# Side-chain replacements in a minibinder for a fimbrial protein

The target was a fimbrial protein from Enterobacterales, possibly a single domain of it. Its site consisted mostly of β-strands with adjoining loops, and the 94-residue minibinder faced it with helices 3 and 4.

Target sequence: MMKTVLKATLITALITGPVLAADGNGKVQLSDLHFATAANGLQQIEGTGTNVSGGPVKTVIVKFNLLQNGAVIGNTAAMAENLEPGQQWKLQAPYDSITNKPDSFKVTELTVFNN

Starting binder: LDEVIEDLEEFLKEIEKIPGLDDDIIRVVKDIKDIVYLYKNGKISDDDTRKDLKSLFFKLFSLLQEKNLANEFKSALTRLIFIIAKIIEIMLQN

Folding the sequences together gives this model.
Amino acid sequence: MMKTVLKATLITALITGPVLAADGNGKVQLSDLHFATAANGLQQIEGTGTNVSGGPVKTVIVKFNLLQNGAVIGNTAAMAENLEPGQQWKLQAPYDSITNKPDSFKVTELTVFNN
Amino acid sequence: LDEVIEDLEEFLKEIEKIPGLDDDIIRVVKDIKDIVYLYKNGKISDDDTRKDLKSLFFKLFSLLQEKNLANEFKSALTRLIFIIAKIIEIMLQN
């Protein structure tokens, strides 16, 4: 690893929340993923998605496993559409909180489509 | 795909049994059933089915974000949007 480039990246990371490794083959980046409760009580995963592909994106599907003590107990998904180059969107993936009490999550798929 | 569509149809029946259904939910459930019927009978294309289901996904998503739903409806709709997203993904991959 070239250490000079990593030093510049570390300075940028101090300004924003953690960046998760999941991307759509370099087309979509997800950041600041966390559990949240919406104003109406809806439990969801929230975060920010960014179209970094350099072109328009028609459809993004992000799928999550919900985990409790490392075991998969459920799943959820988020979708976005019609993203211009560089456009960000608020990612929201609601989940069934009656049957699922997760303590963590993992992105299992991040798929980008032009149709 | 057929298996996931059967799962969707079965789950729509379960949603319809929930007492006190909101009119907006009834309308979207009916619209999903209509699209699935037309698709299974070859009356609409794969592309049109996918586009219509994507539109209905975002309508359901808006209901979840904007309405004060009872917990049973929140639970049902969050499961429903996952099933619809899975169908859309499968259709986009083909």

All structures and outcomes here were computed, and none was measured. Each step modified the incumbent, the best design so far, and was compared with it.

## 1. I88F and Q93K

Together, I88F and Q93K were predicted to be highly damaging. Binder Phe88 kept the contact with target Met79 and added Ile61, but binder Lys93 left target Phe113 and approached the like charge of target Lys7. Crowding or repulsion could have been responsible.

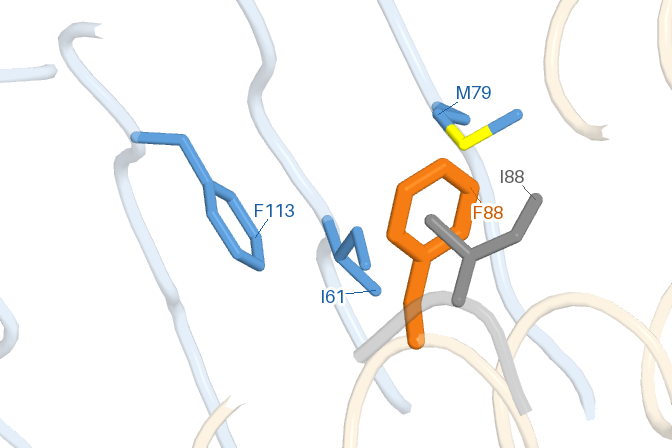
I88F near target Ile61, Met79 and Phe113, with the old side chain gray, the new one orange and target residues blue. Throughout, dashed lines are the polar contacts of just the one model drawn; a bond that most other predictions lack is treated as absent in the text.

## 2. L64V and E89T

L64V with E89T scored far below the incumbent. The shorter binder Val64 no longer reached target Pro94. Binder Thr89 gave up glutamate's salt bridge to target Lys63, hydrogen bond to Thr111 and packing against Ile61. Either replacement may have contributed.

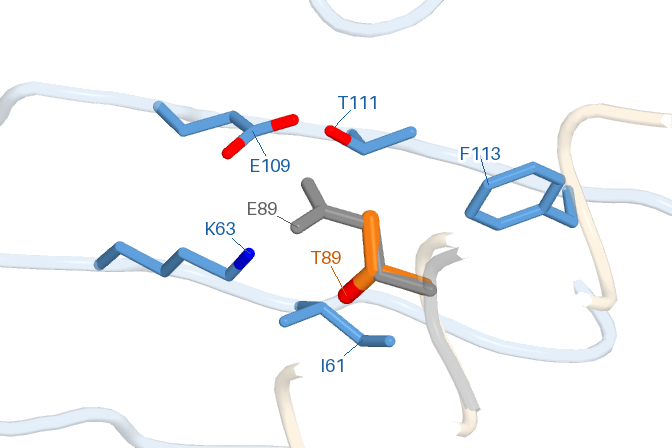
E89T beside target Ile61, Lys63 and Thr111.

## 3. L64A

The modelled interface deteriorated with L64A. Binder Ala64 kept the backbone hydrogen bond to target Asn40 but lost both Leu42 and Pro94, suggesting that this nonpolar patch needed leucine's reach.

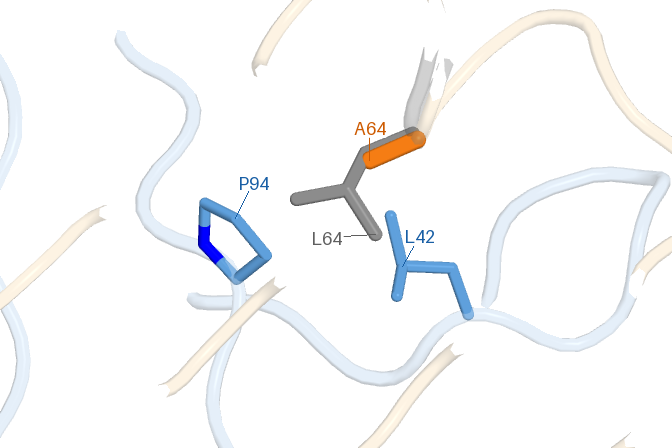
L64A beside target Leu42 and Pro94.

## 4. E66V and I81F

E66V and I81F were predicted to be tolerated, but were not kept. Binder position 66 still only grazed target Asn40. Binder Phe81 lay against target Pro94 as isoleucine had, while binder Leu64 lost its packing, perhaps displaced by the ring.

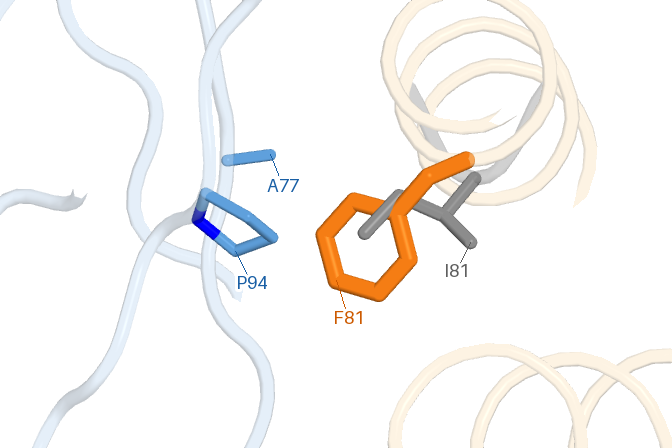
I81F near target Ala77 and Pro94.

## 5. Q65L and R79Y

Combining Q65L with R79Y was expected to reduce affinity sharply. Binder Leu65 reached target Leu42 and bonded through its backbone to Asn40, but could not reproduce glutamine's hydrogen bonds to Gln44 and Gln92. Binder Tyr79 lost arginine's contact with target Asp96, so both replacements removed polar groups from the interface.

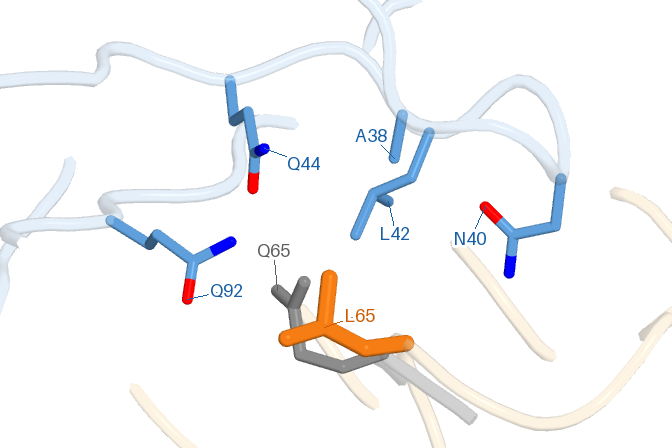
Q65L among target Asn40, Leu42, Gln44 and Gln92.

## 6. F82S

F82S was predicted to be harmless, and the incumbent stayed. Binder Phe82 had covered target Lys63, Asn75, Thr76 and Ala77, whereas serine merely brushed Asn75. That broad contact apparently contributed little.

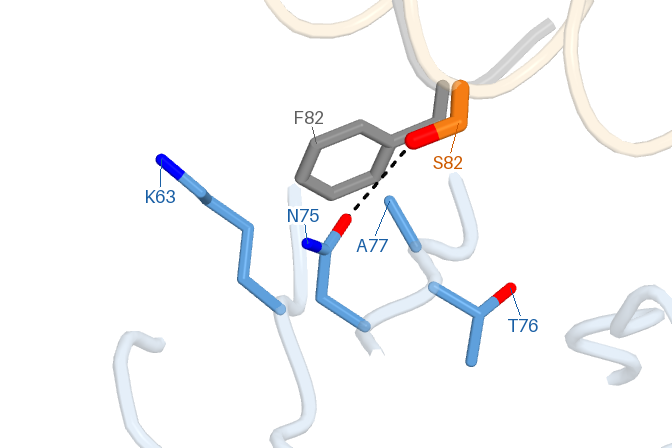
F82S near target Lys63, Asn75, Thr76 and Ala77.

## 7. I81M

I81M scored level with the incumbent and was set aside. Binder Met81 still touched target Pro94, a contact several nonpolar shapes could make. New packing elsewhere may have offset the loss of binder Gln65's hydrogen bonds.

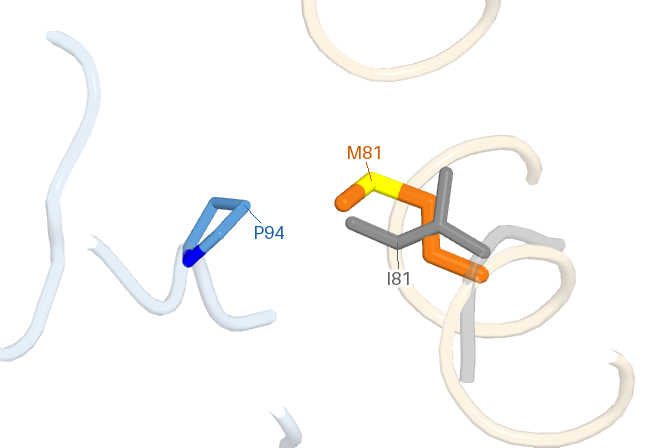
I81M beside target Pro94.

## 8. F58R and Q65N

The pair F58R and Q65N was predicted to be harmful. Binder Arg58 formed a salt bridge with target Glu81 but surrendered the ring's packing across Met79, Ala80 and Glu81. Binder Asn65, one carbon shorter than glutamine, lost the hydrogen bonds to target Gln44 and Gln92. The new charge pair apparently could not compensate.

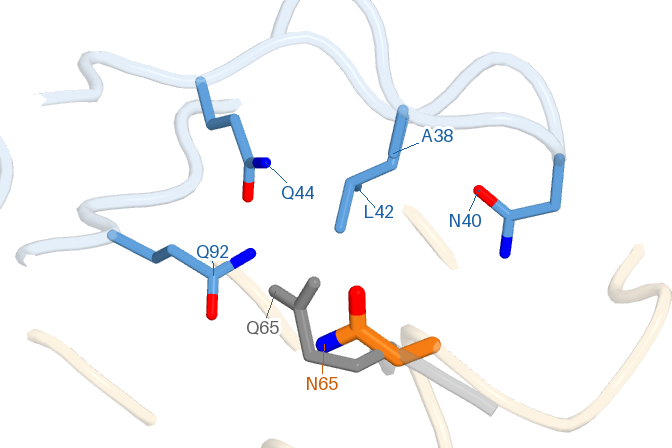
Q65N near target Asn40, Gln44 and Gln92.

## 9. K67G

K67G scored below the incumbent. This binder loop position kept its backbone hydrogen bond to target Asn40, so contacts did not explain the result. Glycine may have made the loop too flexible.

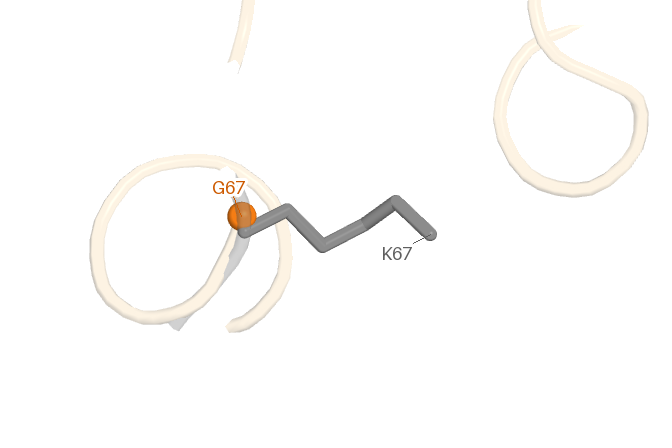
K67G, with no target residue close enough to draw.

## 10. K54R and L64V

With K54R and L64V, the modelled interface deteriorated severely. Binder Arg54 retained lysine's hydrogen bond to target Thr59 and salt bridge to Glu81, but lost Met79. Binder Val64 again missed target Pro94. Valine was never tried alone, so its share of the damage remained uncertain.

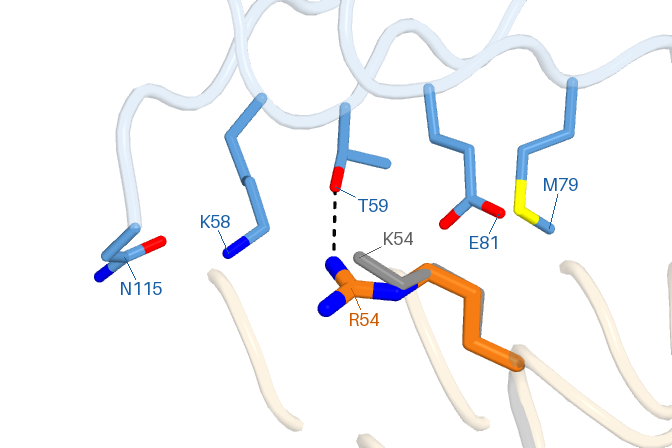
K54R near target Thr59, Met79 and Glu81.

## 11. Q93N

Q93N left predicted affinity essentially unchanged and was not adopted. The shorter amide of binder Asn93 still rested against target Phe113.

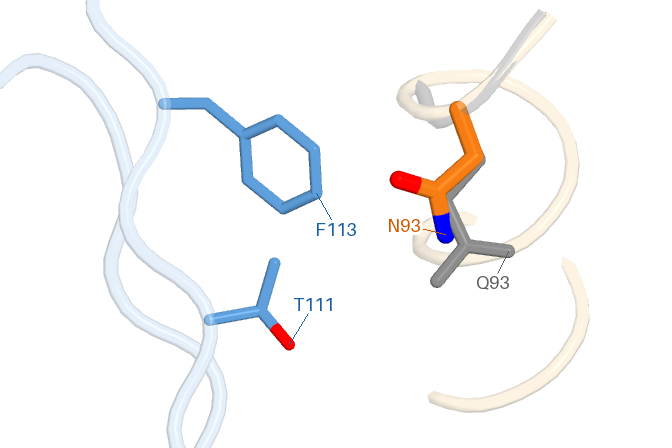
Q93N near target Thr111 and Phe113.

## 12. F61Q

F61Q was predicted to be advantageous and became the incumbent. Binder Phe61 had pressed against target Gln92 and Pro94, whereas glutamine hydrogen-bonded to the Gln92 backbone. Binder Phe57 also gained target Ala78. A slimmer, flexible side chain may have let the helix settle better.

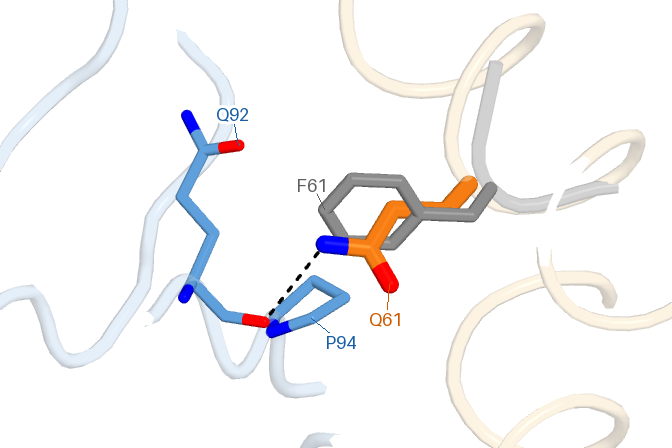
F61Q beside target Gln92 and Pro94.

## 13. F57M

F57M was expected to reduce affinity greatly. Binder Met57 exchanged target Ala78 for Ile61 and kept Met79, but binder Lys54 and Ile88 both lost Met79. An aromatic ring may have helped organize the packing around that methionine.

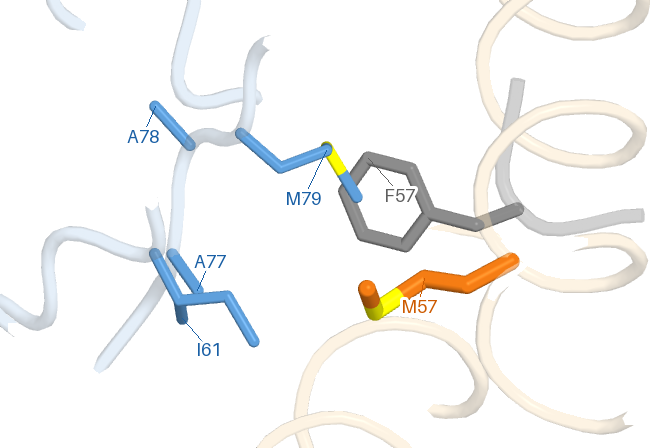
F57M among target Ile61, Ala78 and Met79.

## 14. F57Y and A85I

The modelled interface improved with F57Y and A85I, and both were carried forward. Binder Tyr57 kept a ring against target Met79 and added a hydrogen bond to its backbone, though it left Ala78. Binder Ile85 packed against target Ile61, Ala77 and Ala78, a nonpolar surface that alanine had hardly reached. Neither replacement was tried alone, so the credit could not be divided.

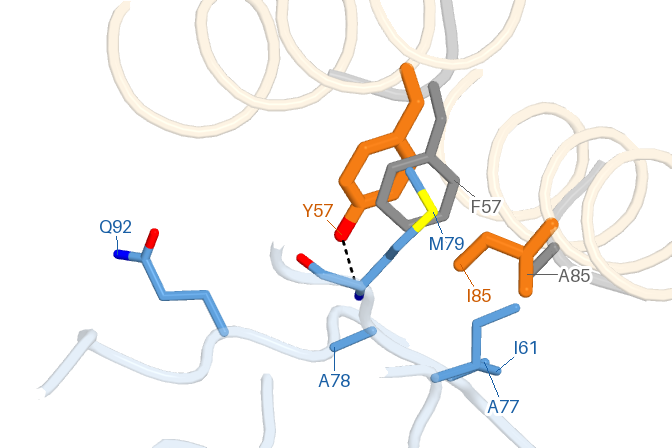
F57Y and A85I among target Ile61, Ala77, Ala78 and Met79.

## 15. T78A and F82Y

T78A with F82Y was predicted to be tolerated, leaving the incumbent in place. Binder Ala78 still touched target Pro94 and Tyr95, and binder Tyr82 covered target Asn75, Thr76 and Ala77 as phenylalanine had. Its hydroxyl added no hydrogen bond.

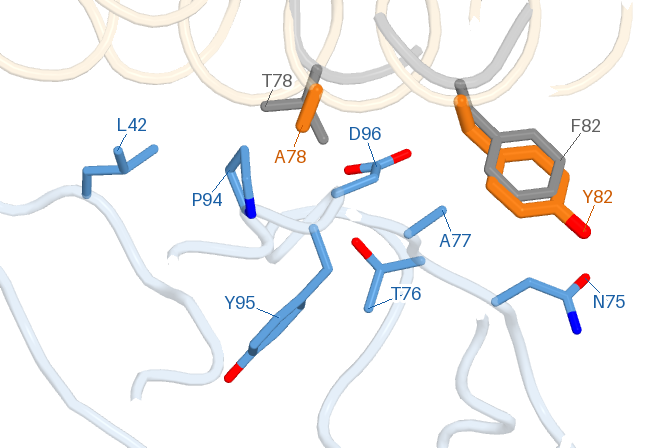
F82Y and T78A near target Asn75, Thr76, Ala77, Pro94 and Tyr95.

## 16. T78A

Alone, T78A scored about the same as the incumbent and was dropped. Binder Thr78 had already lost its hydrogen bond to the target Asp96 backbone in step 14, and a methyl group sufficed to contact target Pro94 and Tyr95.

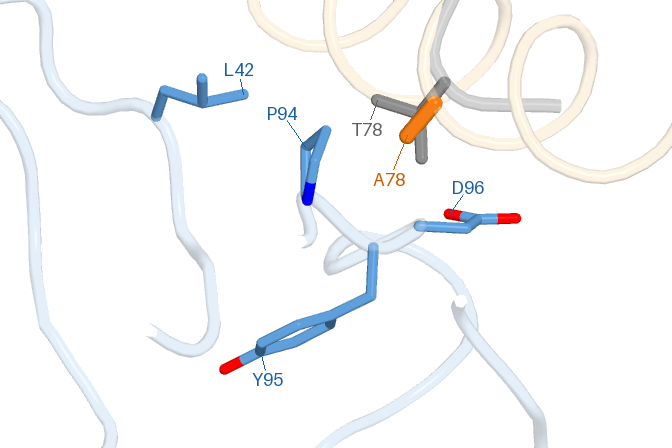
T78A beside target Pro94, Tyr95 and Asp96.

## 17. Q61M

Q61M was predicted to be neutral, so glutamine stayed. Binder Met61 traded the hydrogen bond to the target Gln92 backbone for packing against Gln92 and Pro94. This suggested that a flexible, unbranched shape mattered more than that particular bond.

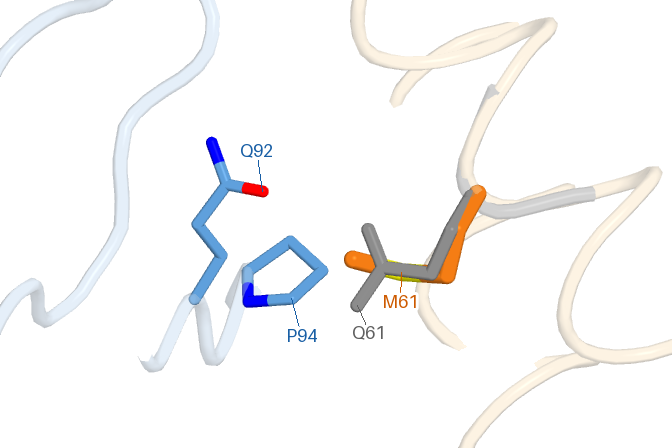
Q61M beside target Gln92 and Pro94.

## 18. T49S and L80A

T49S and L80A were predicted to be harmless, but were not retained. Neither binder position contacted the target consistently, before or after, although contacts shifted elsewhere.

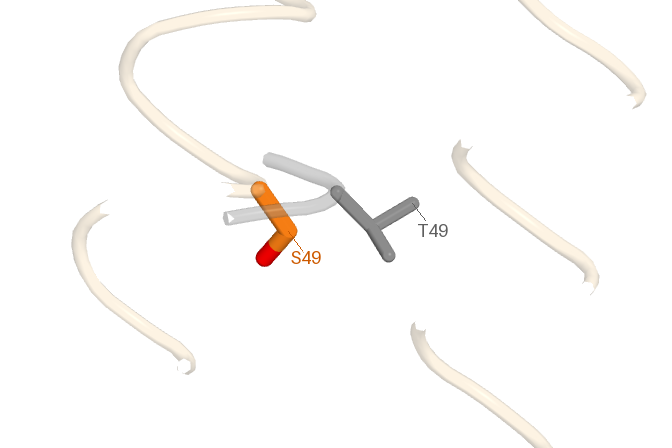
T49S, with no target residue close enough to draw.

## 19. T78A and Q93S

The modelled interface held steady with T78A and Q93S, and the incumbent remained. Binder Ala78 again met target Pro94 and Tyr95. Binder Ser93 only skimmed target Phe113, suggesting that this contact was dispensable.

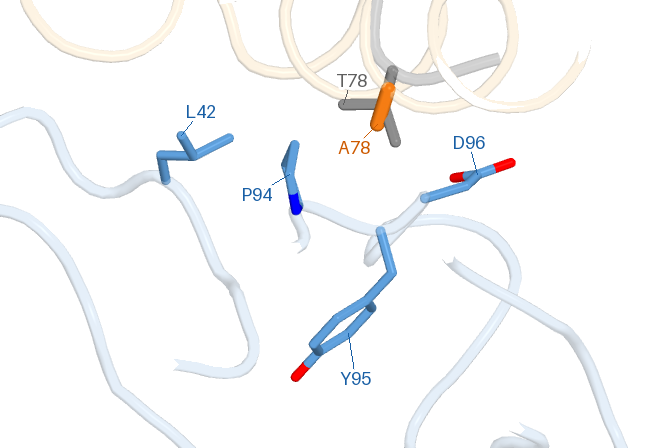
T78A near target Leu42, Pro94, Tyr95 and Asp96.

## The final design

The best design came from step 14 and carried F57Y, F61Q and A85I. It scored far above the start, with a confidently predicted interface.

Final binder: LDEVIEDLEEFLKEIEKIPGLDDDIIRVVKDIKDIVYLYKNGKISDDDTRKDLKSLYFKLQSLLQEKNLANEFKSALTRLIFIIIKIIEIMLQN

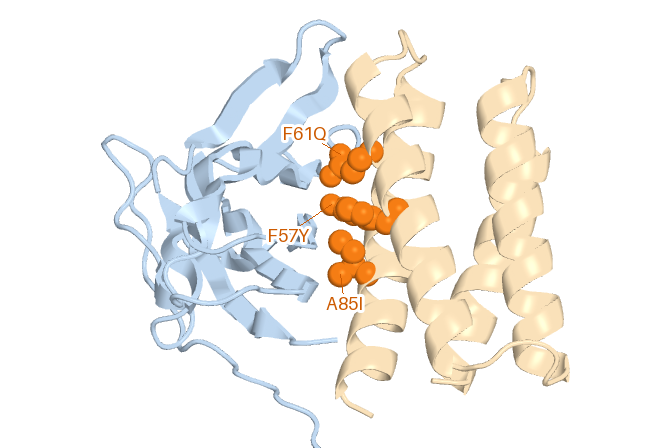
The final complex, with the target pale blue, the binder pale orange and side chains that differ from the start as orange spheres.

## What this target wants from a binder

The predictions favored nonpolar packing on two target patches. Around target Met79, Ile61, Ala77 and Ala78, they favored an aromatic ring at binder position 57, best as Tyr57 paired with Ile85, alongside Phe58 and Ile88. At target Leu42 and Pro94, they favored binder Leu64, with flexible glutamine or methionine at nearby binder position 61.

Polar contacts bordered these patches: binder Lys54 with target Thr59, binder Gln65 with target Gln44 and Gln92, and binder Glu89 with target Lys63. Keeping them was favored, although the evidence for Lys54, Gln65 and Glu89, like that for Phe58 and Ile88, came only from paired replacements. Binder positions 78, 81 and 82 accepted the alternatives tried, and 93 accepted smaller neutral polar residues.

The predictions argued against shortening binder Leu64, replacing the ring at 57 with methionine and putting glycine at 67. Less certainly, they disfavored extra bulk at binder position 88 and a positive charge at 93.